The target is a Cro/C1-type HTH DNA-binding domain-containing protein from Bacillales.

Target sequence: MKYELGRCLLNERLMESGKSAEWLAKDLLIKPERIYDFIENKRVMPLKIAISIADSIGCDVGALYELIPNEYELKGE

Starting minibinder: MSKEEYDEAALASLLMIFDDVEKGKLTVEEGEKKMLKIIKKYPNSPHFSVDDMYAALAYIRRWLAAQQ

Folding the sequences together gives this model.
Amino acid sequence: MKYELGRCLLNERLMESGKSAEWLAKDLLIKPERIYDFIENKRVMPLKIAISIADSIGCDVGALYELIPNEYELKGE
Amino acid sequence: MSKEEYDEAALASLLMIFDDVEKGKLTVEEGEKKMLKIIKKYPNSPHFSVDDMYAALAYIRRWLAAQQ
Repeated sequence: MKYELGRCLLNERLMESGKSAEWLAKDLLIKPERIYDFIENKRVMPLKIAISIADSIGCDVGALYELIPNEYELKGE
Repeated sequence: MSKEEYDEAALASLLMIFDDVEKGKLTVEEGEKKMLKIIKKYPNSPHFSVDDMYAALAYIRRWLAAQQ
């Protein structure tokens, strides 16, 4: 794979959008504990949830995680 | 590498492809083809599905329309 999944950036995206984790949980009709689990890197967001979060806070889906290039896959040796 | 590590790397690749489509580096159709190749390798992933891919593409169309 060309990329590894890095740190969750949800807290940063929430701060940039002016929205709280509690607001987001209410908007998505889920318990706040799920949002905090993502922020604390205790659980990986399923793609479906990542889409819903991005839609709710108005950010790029691709901006919810740090995407780390895998140099071995990119060099072709 | 565990199955979970492969699933997470696949998710990272899907997110990068999605970003490329959002930025216009790939068409929606090109992004769909690339994402399907990845998703089909991991049919039992707990992190994504073909339905999730189509939801992501629909979201990007709405996002691009909102940027007018």

All structures and effects on binding described here are computed, not measured.

## Design 1: His47

The first edit changes binder histidine 47 to leucine. This loop histidine rests against target Val44 and shares a backbone-to-backbone hydrogen bond with target Leu47.

The edit is predicted to improve binding, so this design becomes the parent sequence. Leucine keeps both interactions, while binder Tyr59 loses contact with target Ile51. These contacts do not explain the gain.

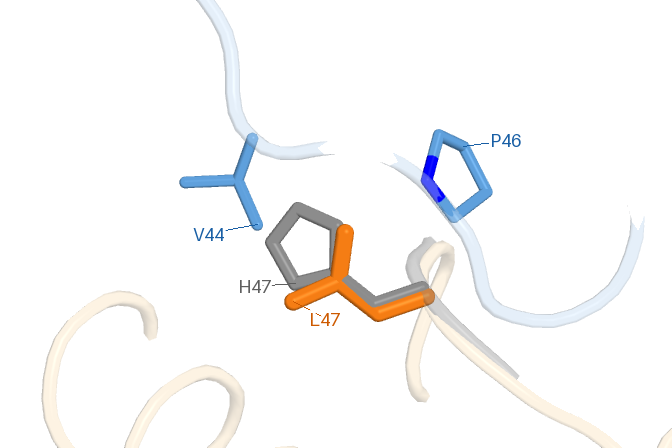
Histidine 47 to leucine near target Val44 and Pro46, with the old side chain gray, the new one orange and target residues blue. Here and below, any dashes link polar atoms that lie close in one sampled model; a bond that most other predictions lack is treated as absent in the text.

## Design 2: Glu8

In the binder's first helix, glutamate 8, which touches target Leu5 and Val44, changes to aspartate.

This is predicted to diminish binding, and Glu8 stays. Aspartate retains only the Leu5 contact. It has the same charge but is one carbon shorter, so reach probably matters here.

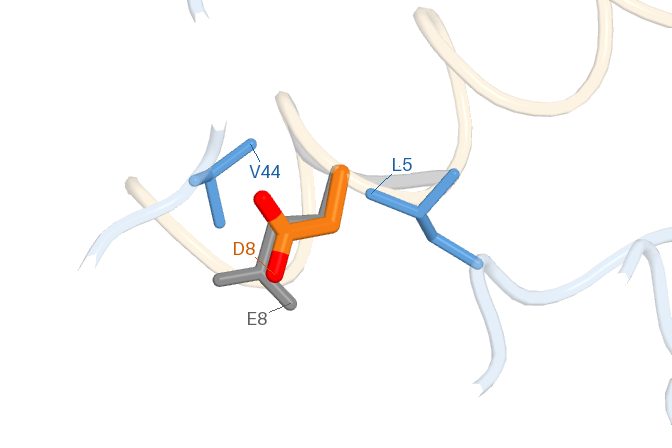
Glutamate 8 to aspartate, with target Leu5 and Val44.

## Design 3: Phe18 and Leu47

Two binder edits come together: phenylalanine 18 to tryptophan and leucine 47 to tryptophan. Phe18 lies against target Leu47, while binder Leu47 holds its Val44 contact and backbone hydrogen bond.

The pair is predicted to impair binding severely and is discarded. The binder can no longer be placed reliably on the target. The larger rings may crowd the interface, but neither edit can be blamed alone.

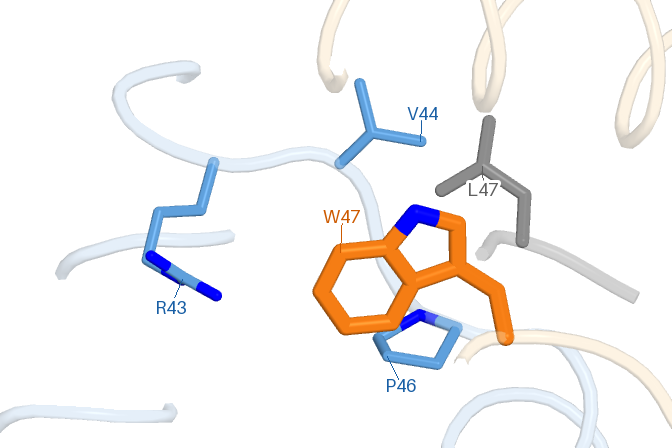
Leucine 47 to tryptophan, with target Arg43, Val44 and Pro46.

## Design 4: Ala12

Alanine 12, nestled against target strand residues Tyr3, Glu4 and Leu5, changes to glutamate.

Predicted binding diminishes sharply, so the parent sequence stands. Of those contacts, glutamate keeps only Leu5, though it hydrogen-bonds to the backbone of target Ile68. Binder Glu8, Leu15 and Met16 also lose contacts, suggesting that a larger side chain here unseats the first helix.

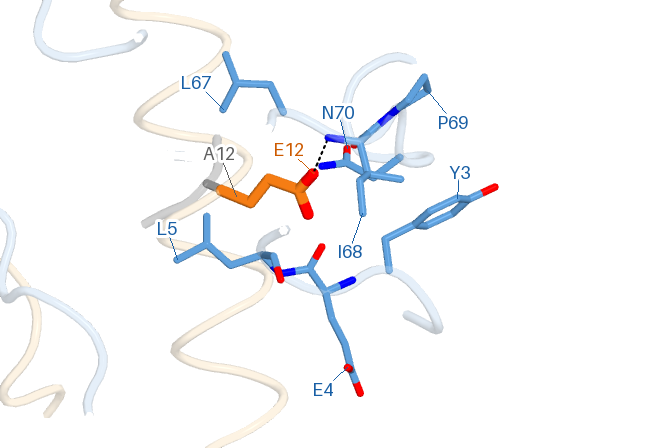
Alanine 12 to glutamate, with target residues including Tyr3, Glu4, Leu5 and Ile68.

## Design 5: Ser13 and Tyr42

This design changes serine 13 to isoleucine and tyrosine 42 to phenylalanine. Ser13 only grazes target Met1, Lys2 and Tyr3, and Tyr42, in a loop, brushes Met1.

Together they are predicted to impair binding, and neither is kept. Ile13 settles against target Lys2 and Tyr3, and binder Phe18 gains target Val61. However, Phe42 has no lasting contact and binder Glu8 loses target Leu5. Added packing apparently does not guarantee a net gain.

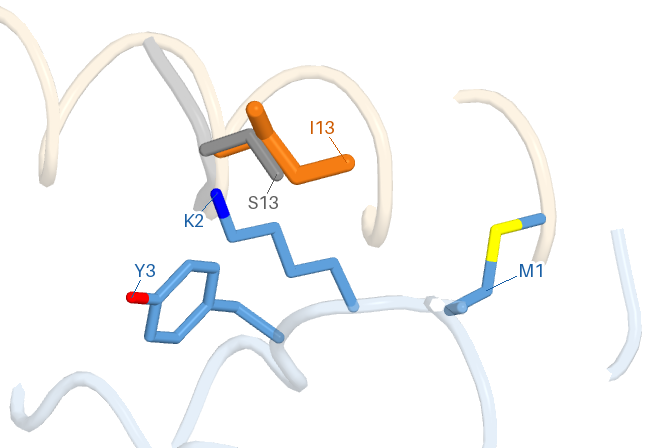
Serine 13 to isoleucine, with target Met1, Lys2 and Tyr3.

## Design 6: Leu14 and Tyr59

Here the edits are leucine 14 to isoleucine and tyrosine 59 to leucine. Leu14 has no consistent target contact. Tyr59, in the third helix, touches target Ala54, Asp55 and Val61 and hydrogen-bonds to the backbones of Ala54 and Cys59.

The combination is predicted to boost binding, and both edits join the parent sequence. Ile14 skims target Leu47, Leu59 keeps only Asp55, and binder Trp63 now meets target Cys59. The helices may seat better despite the lost hydrogen bonds, but the edits' contributions cannot be separated.

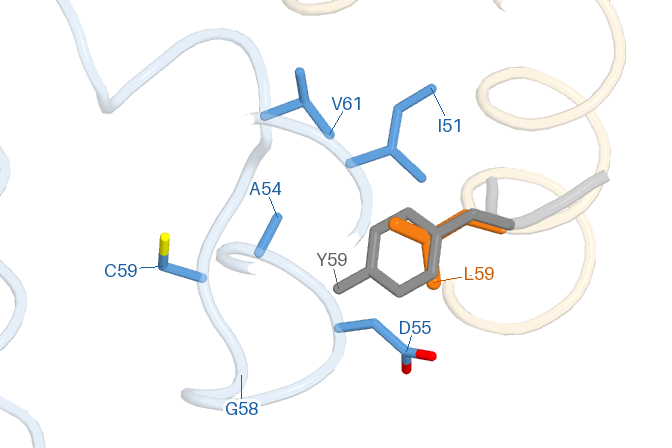
Tyrosine 59 to leucine, with target residues including Ala54, Asp55, Cys59 and Val61.

## Design 7: Asp52

Aspartate 52, which sits in the third helix against target Leu47 and Lys48, changes to tyrosine.

The edit is predicted to diminish binding greatly, and Asp52 is retained. No dependable model of the complex emerges. A short acid plausibly suits the neighboring target lysine, whereas a bulky, neutral ring may not fit.

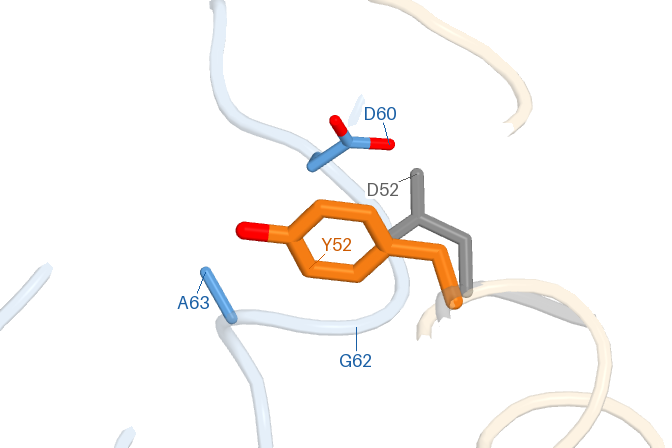
Aspartate 52 to tyrosine, with the old binder overlaid on the new pose and target Asp60, Gly62 and Ala63 shown.

## Design 8: Trp63

Tryptophan 63 changes to arginine. The tryptophan ring lies on target loop residues Gly58 and Cys59.

Arginine is predicted to improve binding and is carried forward. It still touches Gly58 and adds hydrogen bonds to the backbones of target Ala54 and Cys59, probably because its long, branched tip can reach several carbonyl oxygens. Binder Glu22 also gains packing against target Val61 and hydrogen bonds to the Val61 and Gly62 backbones, while binder Leu15 loses Gly62.

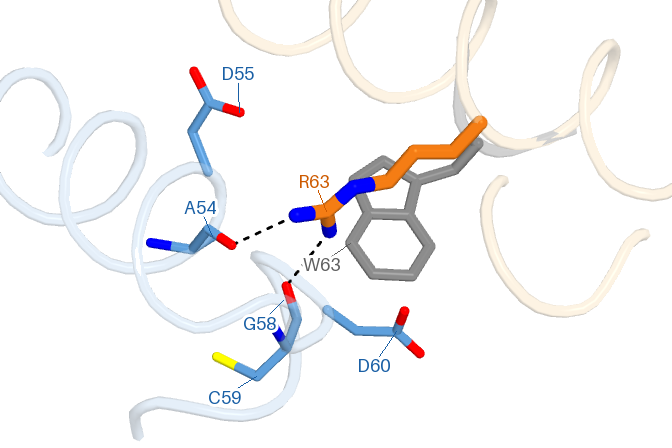
Tryptophan 63 to arginine, with target residues including Ala54, Gly58 and Cys59.

## Design 9: Leu15 and Arg63

This design combines leucine 15 to glutamate with arginine 63 to tryptophan. Leu15 sits among target Val61, Tyr65 and Leu67, and Arg63 makes the hydrogen bonds just described.

The edits are predicted to impair binding heavily and are dropped. How the binder sits becomes uncertain. Only Glu15 distinguishes this sequence from design 6, so the likely main cause is a charge placed in a hydrophobic patch.

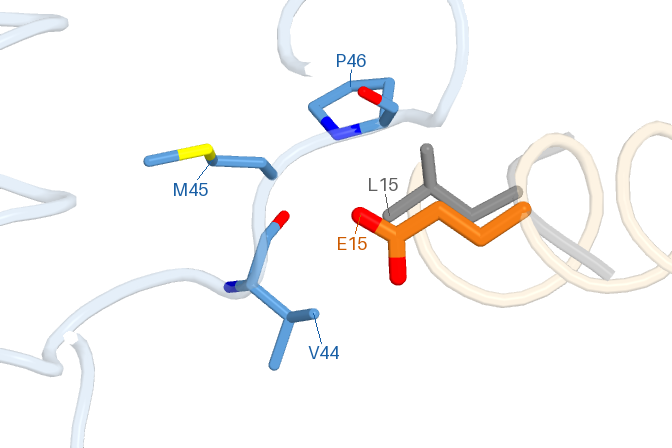
Leucine 15 to glutamate, with the old binder overlaid on the new pose and target Val44, Met45 and Pro46 shown.

## Design 10: Leu15

Leucine 15, in that same patch of target Val61, Tyr65 and Leu67, now changes to valine.

Valine is predicted to diminish binding markedly, so leucine stays. Val15 touches target Gly62 and Leu67 but misses Val61 and Tyr65, and binder Glu8 loses target Leu5. The patch seems to need length as well as hydrophobicity.

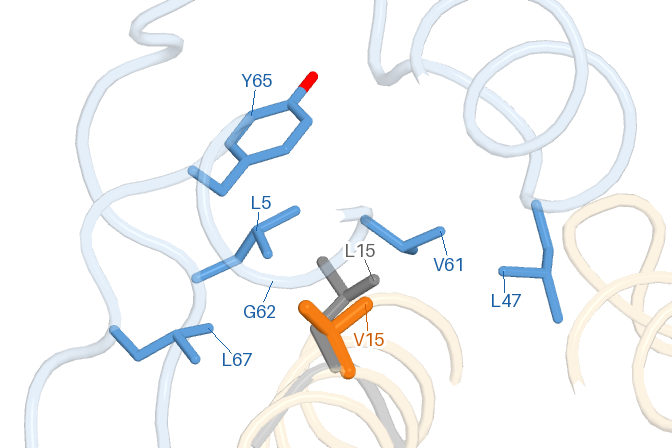
Leucine 15 to valine, with target residues including Val61, Gly62, Tyr65 and Leu67.

## Design 11: Tyr42

Tyrosine 42, which in the current parent sequence leans on target Met1, changes to valine.

Predicted binding is essentially unchanged, and the edit is not adopted. Valine hardly reaches Met1, but binder Tyr6 and Ile38 now contact that residue, which may compensate.

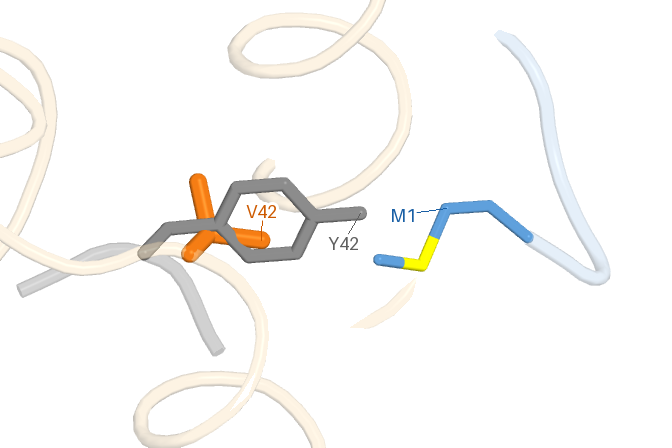
Tyrosine 42 to valine, with target Met1.

## Design 12: Ala12

The edit is alanine 12 to isoleucine, where the binder meets target Tyr3, Glu4 and Leu5.

It is predicted to impair binding strongly, and alanine remains. Isoleucine holds only Leu5. Among other shifts, binder Met16 loses target Tyr3, and binder Ala9 trades target Met1 for Tyr3. Charged and hydrophobic replacements both fare poorly, which points to size as the constraint.

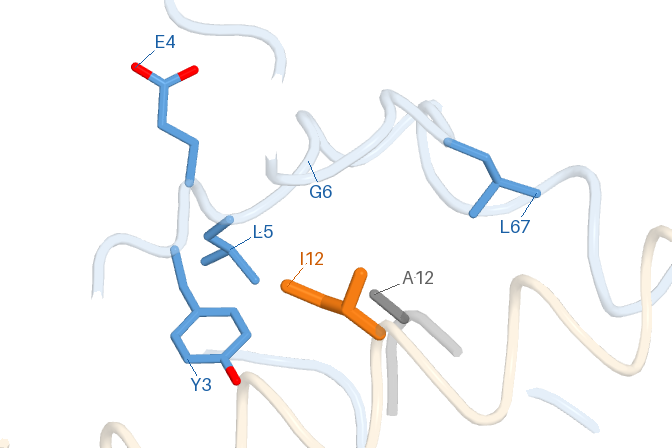
Alanine 12 to isoleucine, with target residues including Tyr3, Glu4 and Leu5.

## Design 13: Phe48 and Arg63

Phenylalanine 48 changes to tryptophan, and arginine 63 to lysine. Phe48 contacts target Leu47, while Arg63 touches target Gly58 and bonds to the Ala54 and Cys59 backbones.

This pairing is predicted to diminish binding steeply and is set aside. Trp48 still meets target Leu47, but Lys63 keeps only the Cys59 bond, and binder Glu22 loses its Val61 packing and Gly62 bond. Lysine may be unable to sustain arginine's network, though tryptophan's bulk could also contribute.

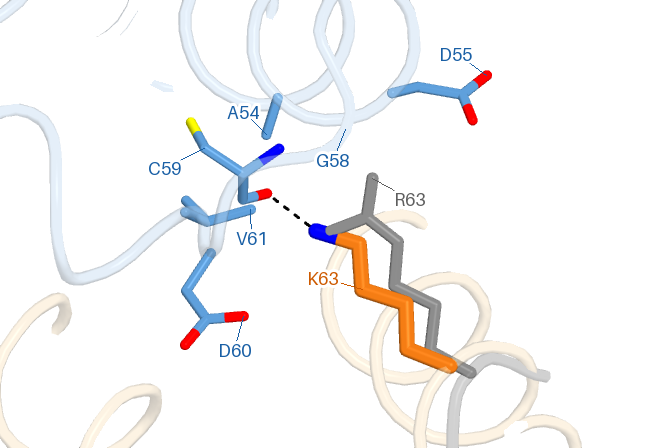
Arginine 63 to lysine, with target residues including Ala54, Gly58 and Cys59.

## Design 14: Glu22

Glutamate 22 changes to lysine. The glutamate touches target Val61 and the similarly charged Asp60, and hydrogen-bonds to the Val61 and Gly62 backbones.

The charge reversal is predicted to impair binding, leaving the parent sequence in place. Lys22 forms a salt bridge with Asp60, as does binder Arg62 with target Asp55, but the backbone bonds disappear. Those bonds, which lysine's side chain cannot accept, appear to outweigh the better charge match.

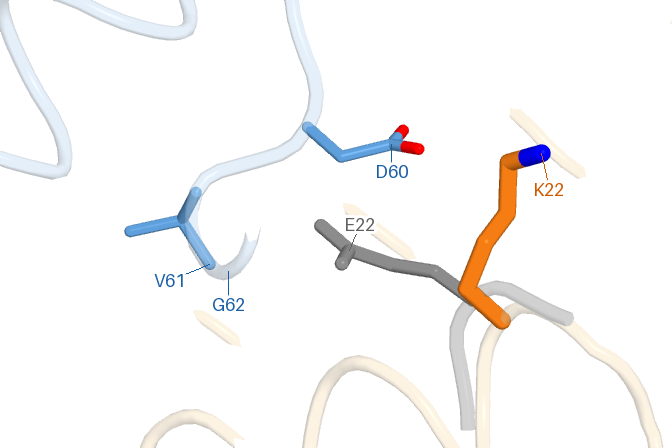
Glutamate 22 to lysine, with target Asp60, Val61 and Gly62.

## Design 15: Leu11

Leucine 11, in glancing contact with target Leu5, Val44, Met45 and Leu47, changes to methionine.

Binding is predicted to stay about level, and Leu11 is kept. Flexible methionine makes firmer contact with target Leu47, apparently with little net benefit.

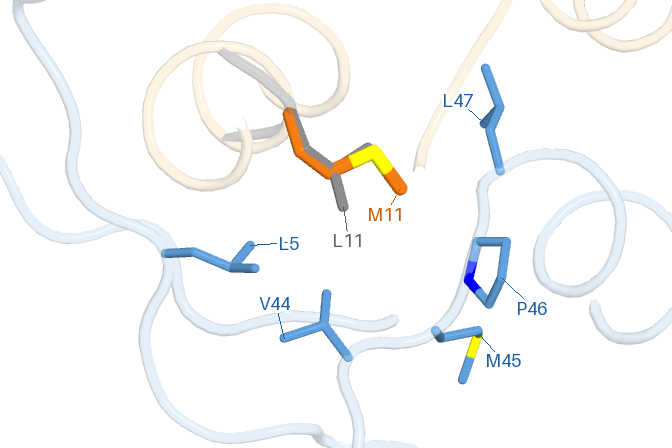
Leucine 11 to methionine, with target residues including Leu5, Val44 and Leu47.

## Design 16: Met16

Methionine 16, lying against target Tyr3 and Leu67, changes to lysine.

The edit leaves predicted binding much the same, and the parent sequence keeps Met16. Lysine preserves both contacts, probably because its hydrocarbon stem can stand in for methionine.

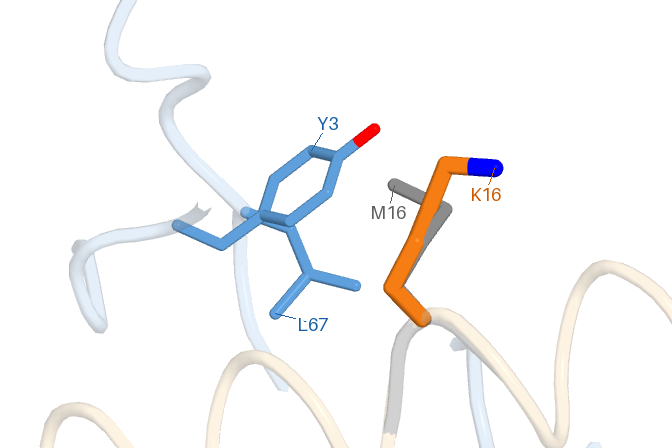
Methionine 16 to lysine, with target Tyr3 and Leu67.

## What the predictions favor

The best overall is design 8, carrying leucine 14 to isoleucine, histidine 47 to leucine, tyrosine 59 to leucine and tryptophan 63 to arginine. Together, these are predicted to boost binding greatly over the starting minibinder.

Final sequence: MSKEEYDEAALASILMIFDDVEKGKLTVEEGEKKMLKIIKKYPNSPLFSVDDMYAALALIRRRLAAQQ

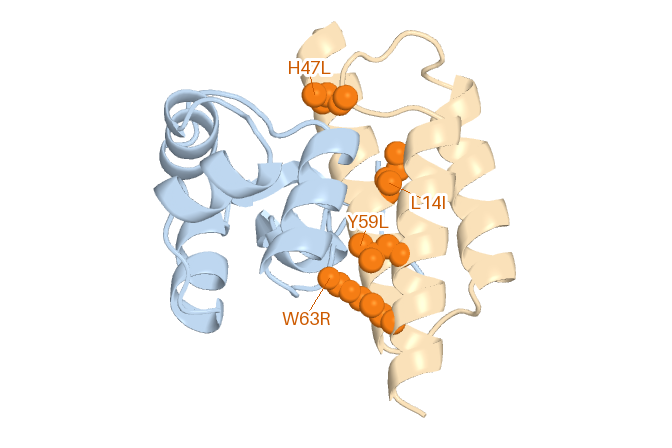
The final complex, with the target pale blue, the binder pale orange and side chains that differ from the start as orange spheres.

On the binder's first helix, the predictions favor a tiny residue at 12 against the target strand and leucine at 15 in the hydrophobic patch. They favor glutamate at 8 for its reach and at 22 for its hydrogen bonds to the target backbone. Elsewhere, they prefer leucine at 47, aspartate at 52 beside target Lys48, and arginine at 63 facing the Ala54 and Cys59 backbones. Ile14 and Leu59 are supported only as a pair, while binder positions 11, 16 and 42 tolerate the single edits tried.

The predictions argue against bulk at 12 or 52, a shorter or charged side chain at 15, paired tryptophans at 18 and 47, and trading the backbone hydrogen bonds of Glu22 for a salt bridge.